A helix-borne tryptophan sits beside an exposed strand in the SCP domain-containing protein from Schistosoma, the target of a 66-residue minibinder. All structures and outcomes described here came from computation, and none was measured.

Target sequence: MSRLDDFREDCFRAHNEKRLLHGVCALRHSLALDKTAQDWAEALLLEDGIKNSPLSSRGEVGESISVRTSTGTHVDMQGHEVVNTWHSDAENYNYENGKGPAGNFTQLVWSSTREVGFGKACGPGKCVVVAHYRPPGNVLGRYLENVFRPKESVKEGVKQPIRNTFALNNGKYFL

Starting binder: EDMIFNFVSIGDKMYLSLKNEWIELKKSHKYSIEIKDDKLILKDESSGDRYLLYKKDGIYKFEKIK

The binder's first strand initially paired with the target's strand from Glu63 to Val67. Binder Phe7 rested on target Ile50, Ile65 and Val67, and binder Asn6 hydrogen-bonded to target Ser66 and Trp86. Other residues met the target's C-terminal tail. Each design was compared with the baseline, the best binder up to that point.

The first design had histidine in place of Lys36, which grazed target Asn170, and threonine in place of Leu40, which lay against target Phe166. Following these replacements, predicted binding was weaker than the baseline's. The binder shifted and lost several tail contacts, with His36 just reaching target Thr71 and Thr40 finding no lasting partner.

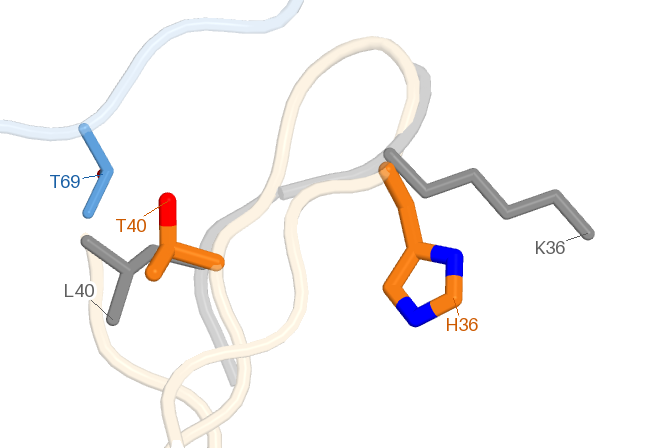
Threonine in place of Leu40 and histidine in place of Lys36, with target Thr69; old side chains are gray, new ones orange and target residues blue. Dashes in these pictures mark polar contacts in a single prediction; a bond that most other predictions lack is treated as absent in the text.

Glycine in place of Lys36 was next combined with isoleucine in place of Leu53, another neighbor of target Phe166. This design performed far worse than the baseline in the prediction. Neither new residue held a contact, and the binder again shifted. Glycine's flexibility may have loosened its strand.

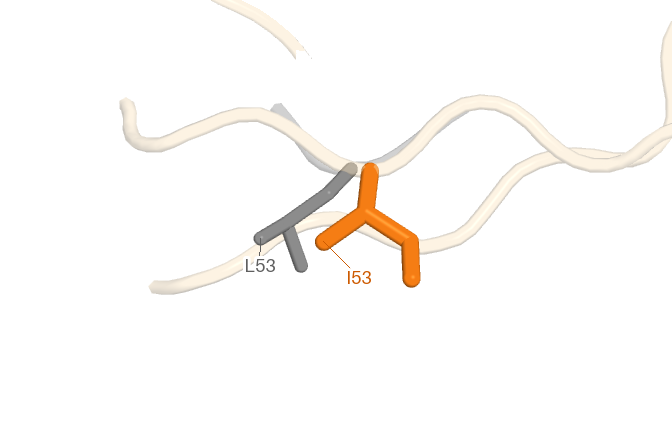
Isoleucine in place of Leu53, with no target residue near enough to show.

Arginine in place of Ile35, which touched target Gly171 and Tyr173, came with tyrosine in place of Leu40, on target Phe166. The pair was predicted to make a better binder and became the baseline. Both new residues only brushed target Thr69, and Arg35 also Thr71. In the shifted pose, binder Ile4 gained target Met77 and Glu81, and binder Asn6 bonded to target Thr85. The benefit may have come from this repositioning, since the new side chains touched so little.

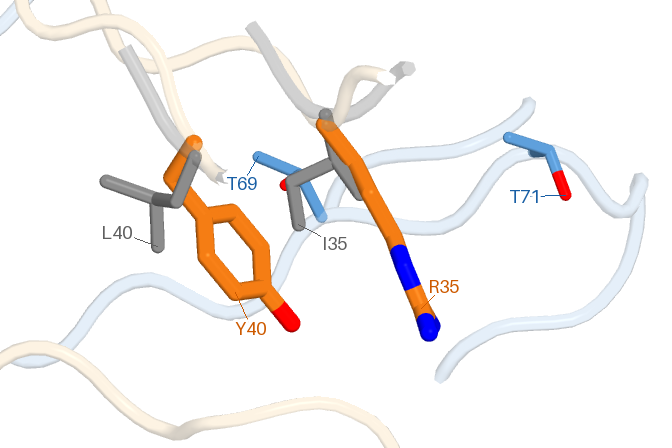
Arginine in place of Ile35 and tyrosine in place of Leu40, with target Thr69 and Thr71.

Glutamate in place of Val8, which sat against target Gly103, accompanied phenylalanine in place of Glu34, at the edge of target Thr69. Bearing both, the binder was predicted to bind far less strongly. No reliable pose emerged. The space beside Gly103 may have been too tight for a longer side chain.

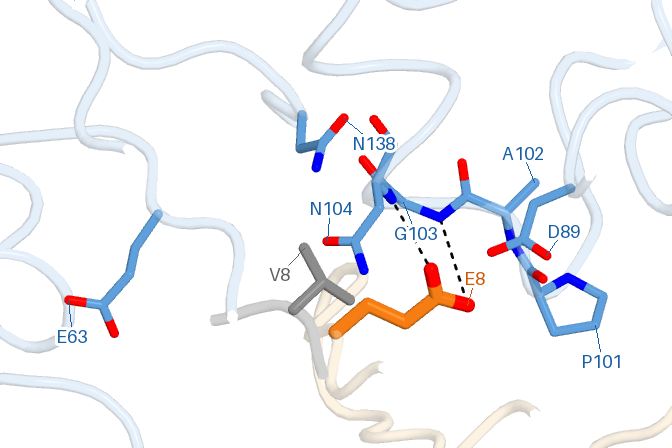
Glutamate in place of Val8, near target Glu63, Gly103 and Asn104.

Another design had asparagine in place of Asp12, marginally touching target Asn52 and Ser57, and glutamine in place of Met14, which covered target Lys51 and Asn52. The modelled complex was much looser than the baseline's. Asn12 only skimmed Ser57, while Gln14 bonded to the Asn52 backbone but left Lys51. The polar amide probably substituted poorly for methionine's hydrophobic surface.

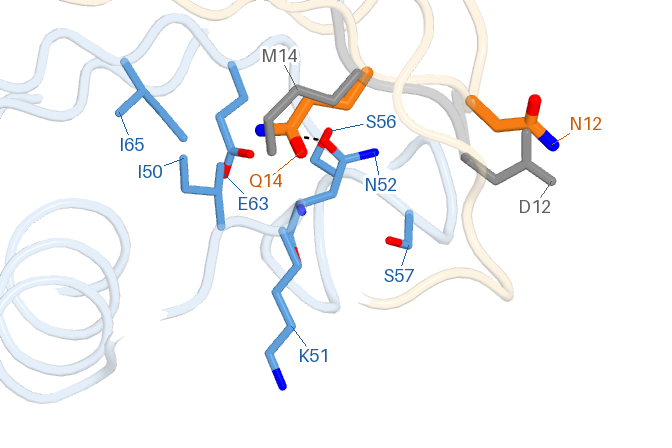
Glutamine in place of Met14 and asparagine in place of Asp12, with target Lys51, Asn52 and Ser57.

Leucine in place of Gly11, close to target Asn52, Ser56 and Ser57, was paired with aspartate in place of Lys30, which bonded to the backbone of target Glu47. Predicted affinity was severely compromised, and the binder could not be placed with confidence. Leucine may have strained the turn, or aspartate may have repelled Glu47.

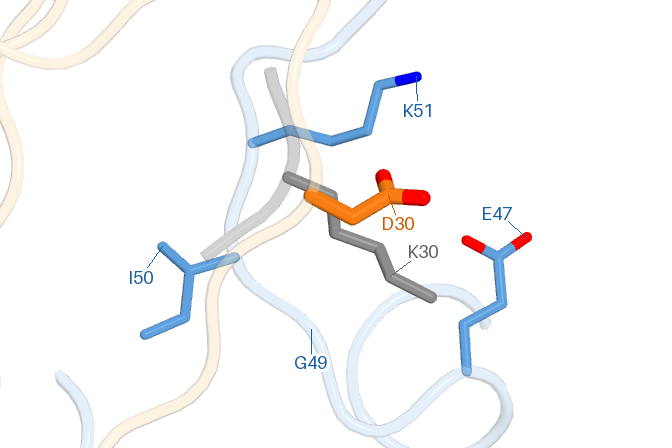
Aspartate in place of Lys30, overlaid on the baseline pose, with target Glu47 and Gly49.

Valine in place of Ile4, which touched target Arg68, Met77 and Glu81, came with isoleucine in place of Phe7, on target Ile50, Ile65 and Val67. Following these replacements, the target was predicted to be bound far more weakly. Val4 retained only Arg68, and Ile7 kept its backbone bonds but lost Val67. The smaller side chains apparently underfilled their sites.

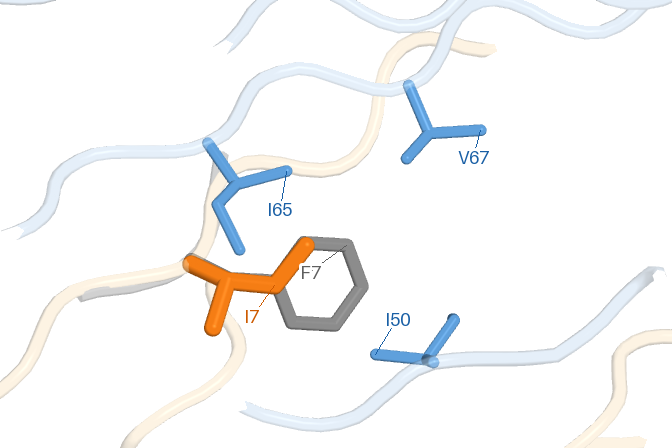
Isoleucine in place of Phe7, with target Ile50, Ile65 and Val67.

Aspartate in place of Asn6, which bonded to target Ser66, Thr85 and Trp86, was tested with histidine in place of Tyr40, slightly touching target Thr69. In the model, this design fared far worse than the baseline and had no dependable pose. Aspartate cannot donate hydrogen bonds as asparagine does, and its charge may have been costly to bury.

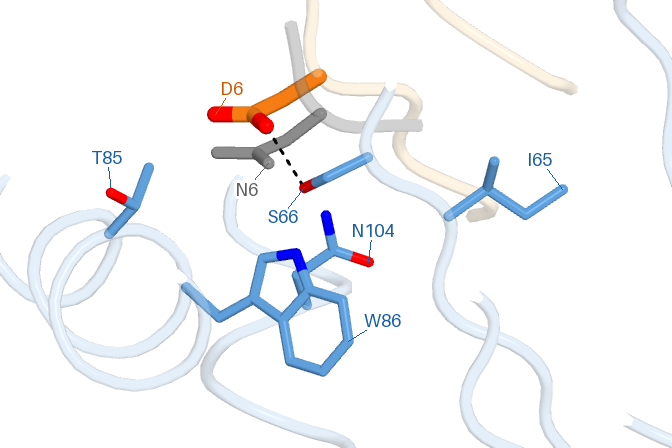
Aspartate in place of Asn6, with target Ser66, Thr85 and Trp86.

Leucine in place of Val8, beside target Gly103, accompanied glycine in place of Met14, over target Lys51 and Asn52. The predicted result was a much poorer binder, with no trustworthy placement. Crowding at position 8 and lost packing at position 14 were both plausible causes.

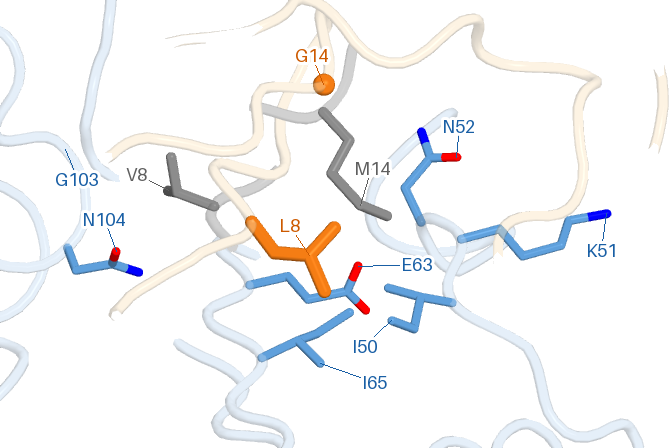
Leucine in place of Val8 and glycine in place of Met14, overlaid on the baseline pose, with target Lys51, Asn52 and Gly103.

The next design had leucine in place of Asp2, which touched target Arg68 and bonded to Ser70, and phenylalanine in place of Met3, which skimmed target Val67 through Thr69. Bearing these, the binder had far lower computed affinity. Phe3 formed a backbone bond with Thr69, but Leu2 lost Ser70. Aspartate probably suited the positively charged surroundings of Arg68 better.

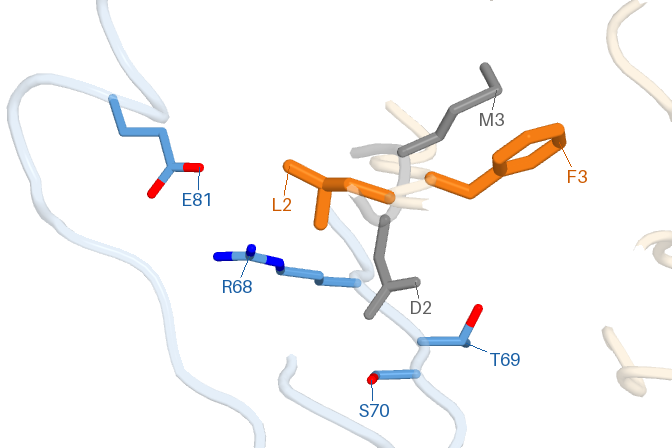
Leucine in place of Asp2 and phenylalanine in place of Met3, with target Arg68, Thr69 and Ser70.

Valine in place of Ile4, on target Arg68, Met77 and Glu81, returned alongside aspartate in place of Glu34, near target Thr69. The complex was predicted to be looser than the baseline's. Val4 again kept only Arg68, and Asp34 made no persistent contact. The milder decline suggested that Ile7 had added to the earlier loss, although neither design isolated it.

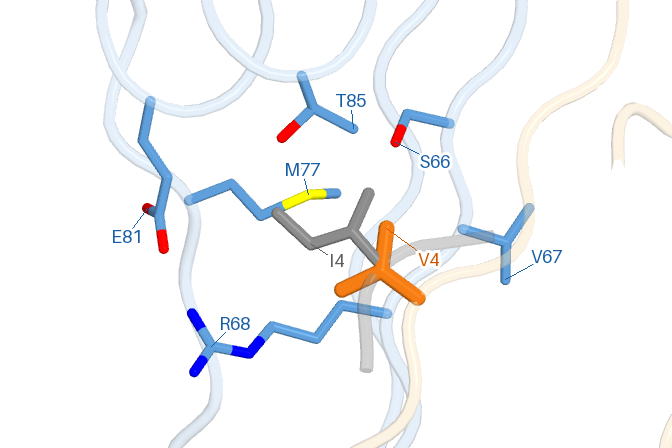
Valine in place of Ile4, with target Arg68, Met77 and Glu81.

Alanine in place of Ile10, which leaned on target Asn138, was combined with glycine in place of Tyr40, at the margin of target Thr69. Predicted affinity was essentially unaltered, and the baseline was retained. Ala10 grazed target Asn138 and Tyr143, while Gly40 lost contact, so neither larger side chain seemed essential. The Met77, Glu81 and Thr85 contacts also disappeared, perhaps offset by a new salt bridge from binder Asp2 to target Arg68 and backbone bonds to target Thr69.

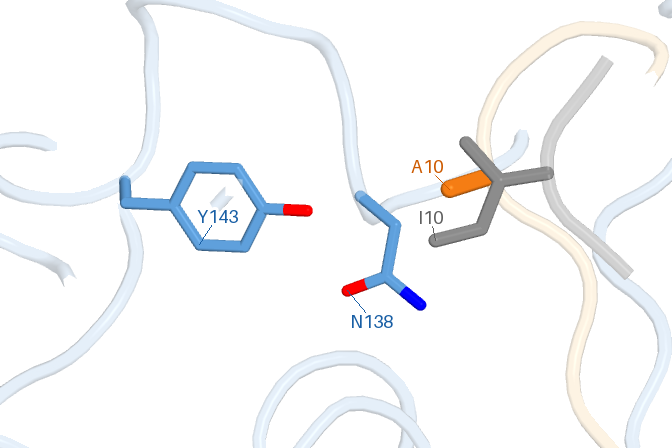
Alanine in place of Ile10, with target Asn138 and Tyr143.

Tyrosine in place of Phe7, on target Ile50, Ile65 and Val67, came with glutamate in place of Lys19, whose backbone bonded to target Asn92. Following this change, modelled binding was far weaker. Tyr7 kept all three hydrophobic partners but lost a backbone bond to target Asn104, and Glu19 lost the Asn92 bond. The hydroxyl may have suited the nonpolar patch poorly, or glutamate may have repelled target Glu91.

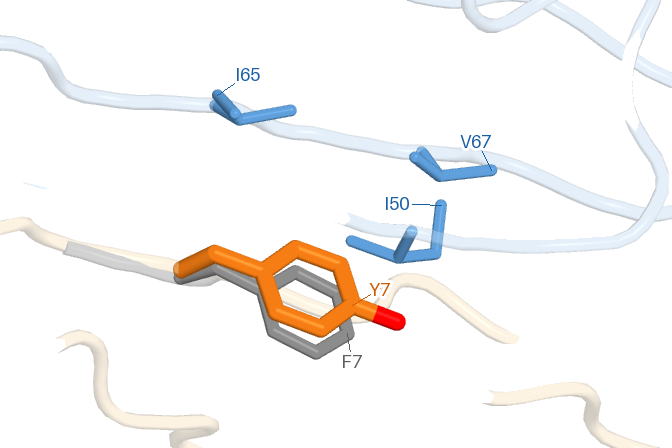
Tyrosine in place of Phe7, with target Ile50, Ile65 and Val67.

Arginine in place of Glu21, just touching target Pro101, was paired with methionine in place of Ile33, which contacted target Ile50. This design performed far below the baseline computationally. Arg21 remained peripheral, and Met33 held no stable contact, suggesting that a flexible, unbranched side chain fitted less well there.

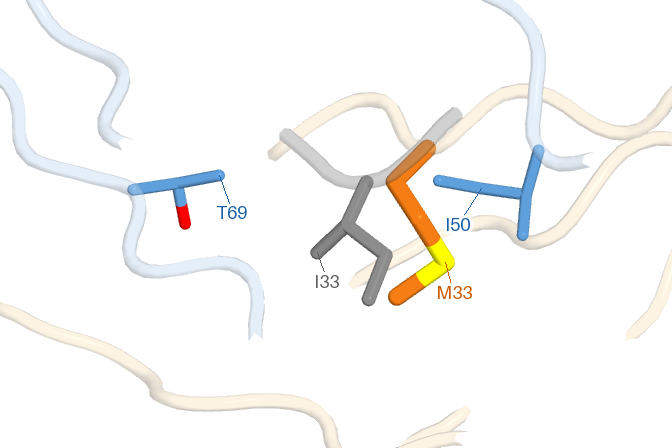
Methionine in place of Ile33, with target Ile50 and Thr69.

Leucine in place of Ile10, against target Asn138, accompanied isoleucine in place of Lys13, which brushed target Asn52. The pair was predicted to leave a far poorer binder, without a credible pose. The contacts did not explain this, particularly as alanine had been tolerated at position 10.

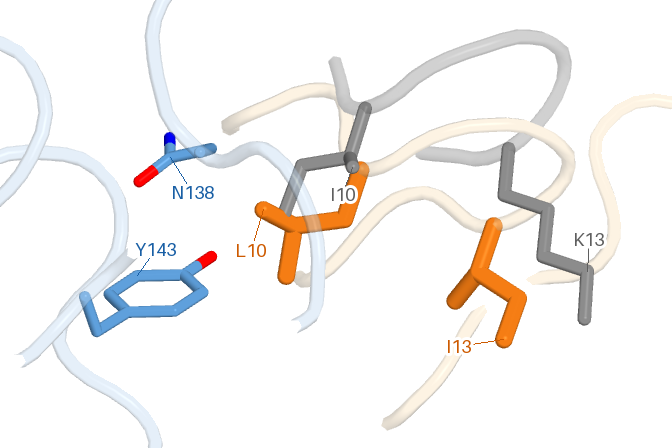
Leucine in place of Ile10 and isoleucine in place of Lys13, with target Asn138 and Tyr143.

Lysine in place of Val8, against target Gly103, was tried with tryptophan in place of Ser9, which bonded to target Glu63 through both backbone and side chain. Bearing these, the binder was expected to bind far less strongly, and its position was unresolved. The added bulk probably obstructed strand pairing.

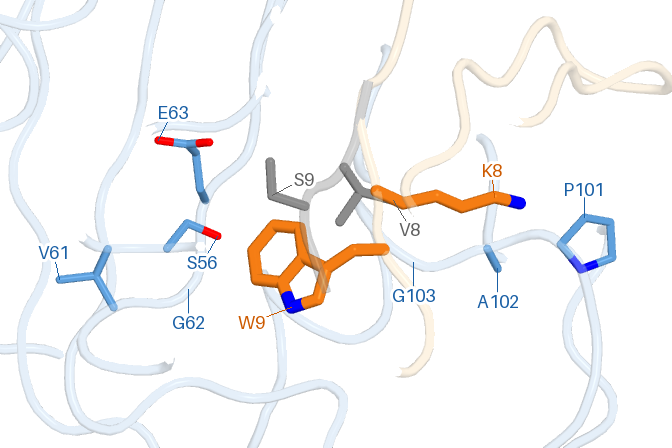
Tryptophan in place of Ser9 and lysine in place of Val8, overlaid on the baseline pose, with target Glu63 and Gly103.

Glutamine in place of Asp2, beside target Arg68 and Ser70, came with arginine in place of Tyr31, backbone-paired with target Ile50. The computed complex was much looser than the baseline's. Gln2 traded the Ser70 bond for one to Arg68. Arg31 added contacts with Ile50, but binder Lys30 and Ile33 lost theirs. As with Leu2, removing the negative charge may have contributed.

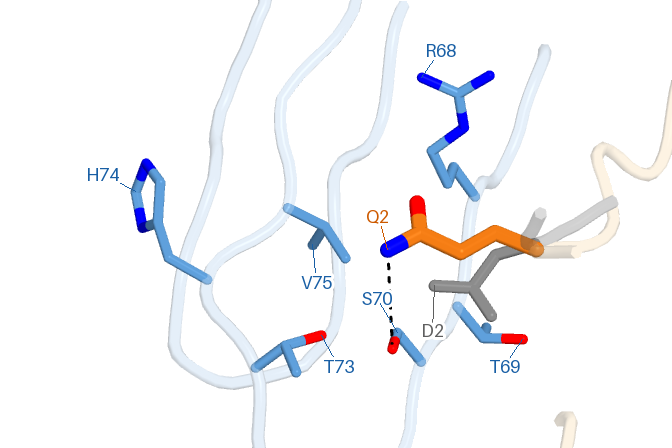
Glutamine in place of Asp2, with target Arg68 and Ser70.

Leucine in place of Ile33, on target Ile50, was combined with lysine in place of Glu45, which had no consistent target partner. Predicted affinity improved, and both replacements were kept. Leu33 settled against target Val67, with backbone bonds to target Thr69 and Lys126. Lys45 bonded to the backbone of target Glu47 and Asp48, and binder Arg35 packed against Thr69. Leucine's shape and lysine's attraction to the acidic patch could both have helped.

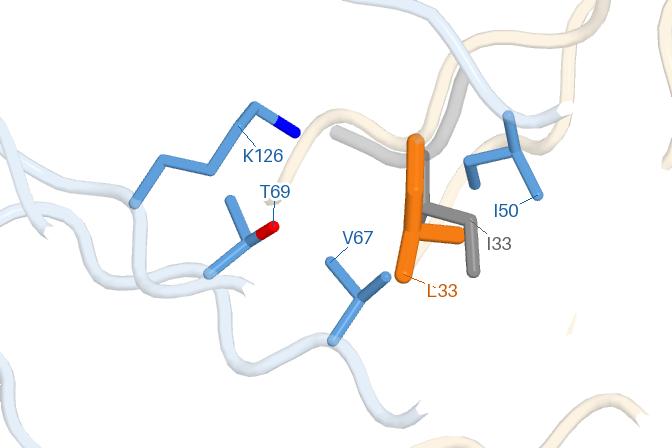
Leucine in place of Ile33, with target Ile50, Val67, Thr69 and Lys126.

This design was the best overall. It carried Leu33, Arg35, Tyr40 and Lys45, had a confidently modelled interface and was predicted to bind far better than the starting binder.

Final binder: EDMIFNFVSIGDKMYLSLKNEWIELKKSHKYSLERKDDKYILKDKSSGDRYLLYKKDGIYKFEKIK

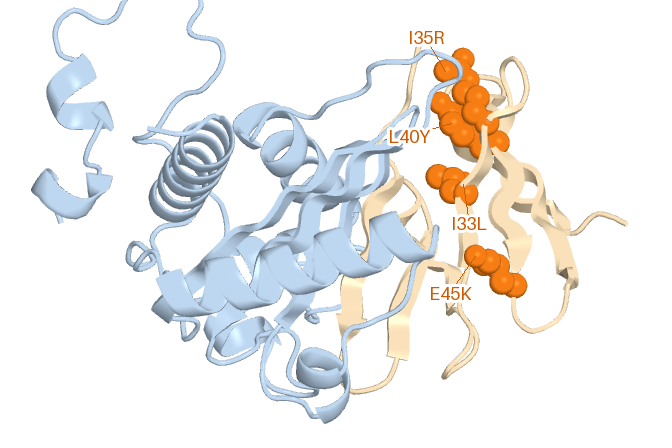
The final complex, with the target pale blue, the binder pale orange and side chains differing from the start as orange spheres.

Because replacements came in pairs, individual preferences remained inferences. The predictions favored a binder strand paired with target Glu63, Ile65 and Val67. Along it, they favored Asn6 as an uncharged polar partner for target Ser66, Thr85 and Trp86, Phe7 on the hydrophobic patch around target Ile50, and compact Val8 and Ser9 beside target Gly103 and Glu63. Around that strand, they favored acidic Asp2 and hydrophobic Ile4 near target Arg68, hydrophobic Met14 and Leu33, and lysines at positions 30 and 45 facing target Glu47 and Asp48. Positions 10 and 40 tolerated small residues. The changes to avoid were added bulk at positions 8 and 9, a smaller or more polar residue at 7 or 14, and negative charge at 6 or beside the target's acidic residues.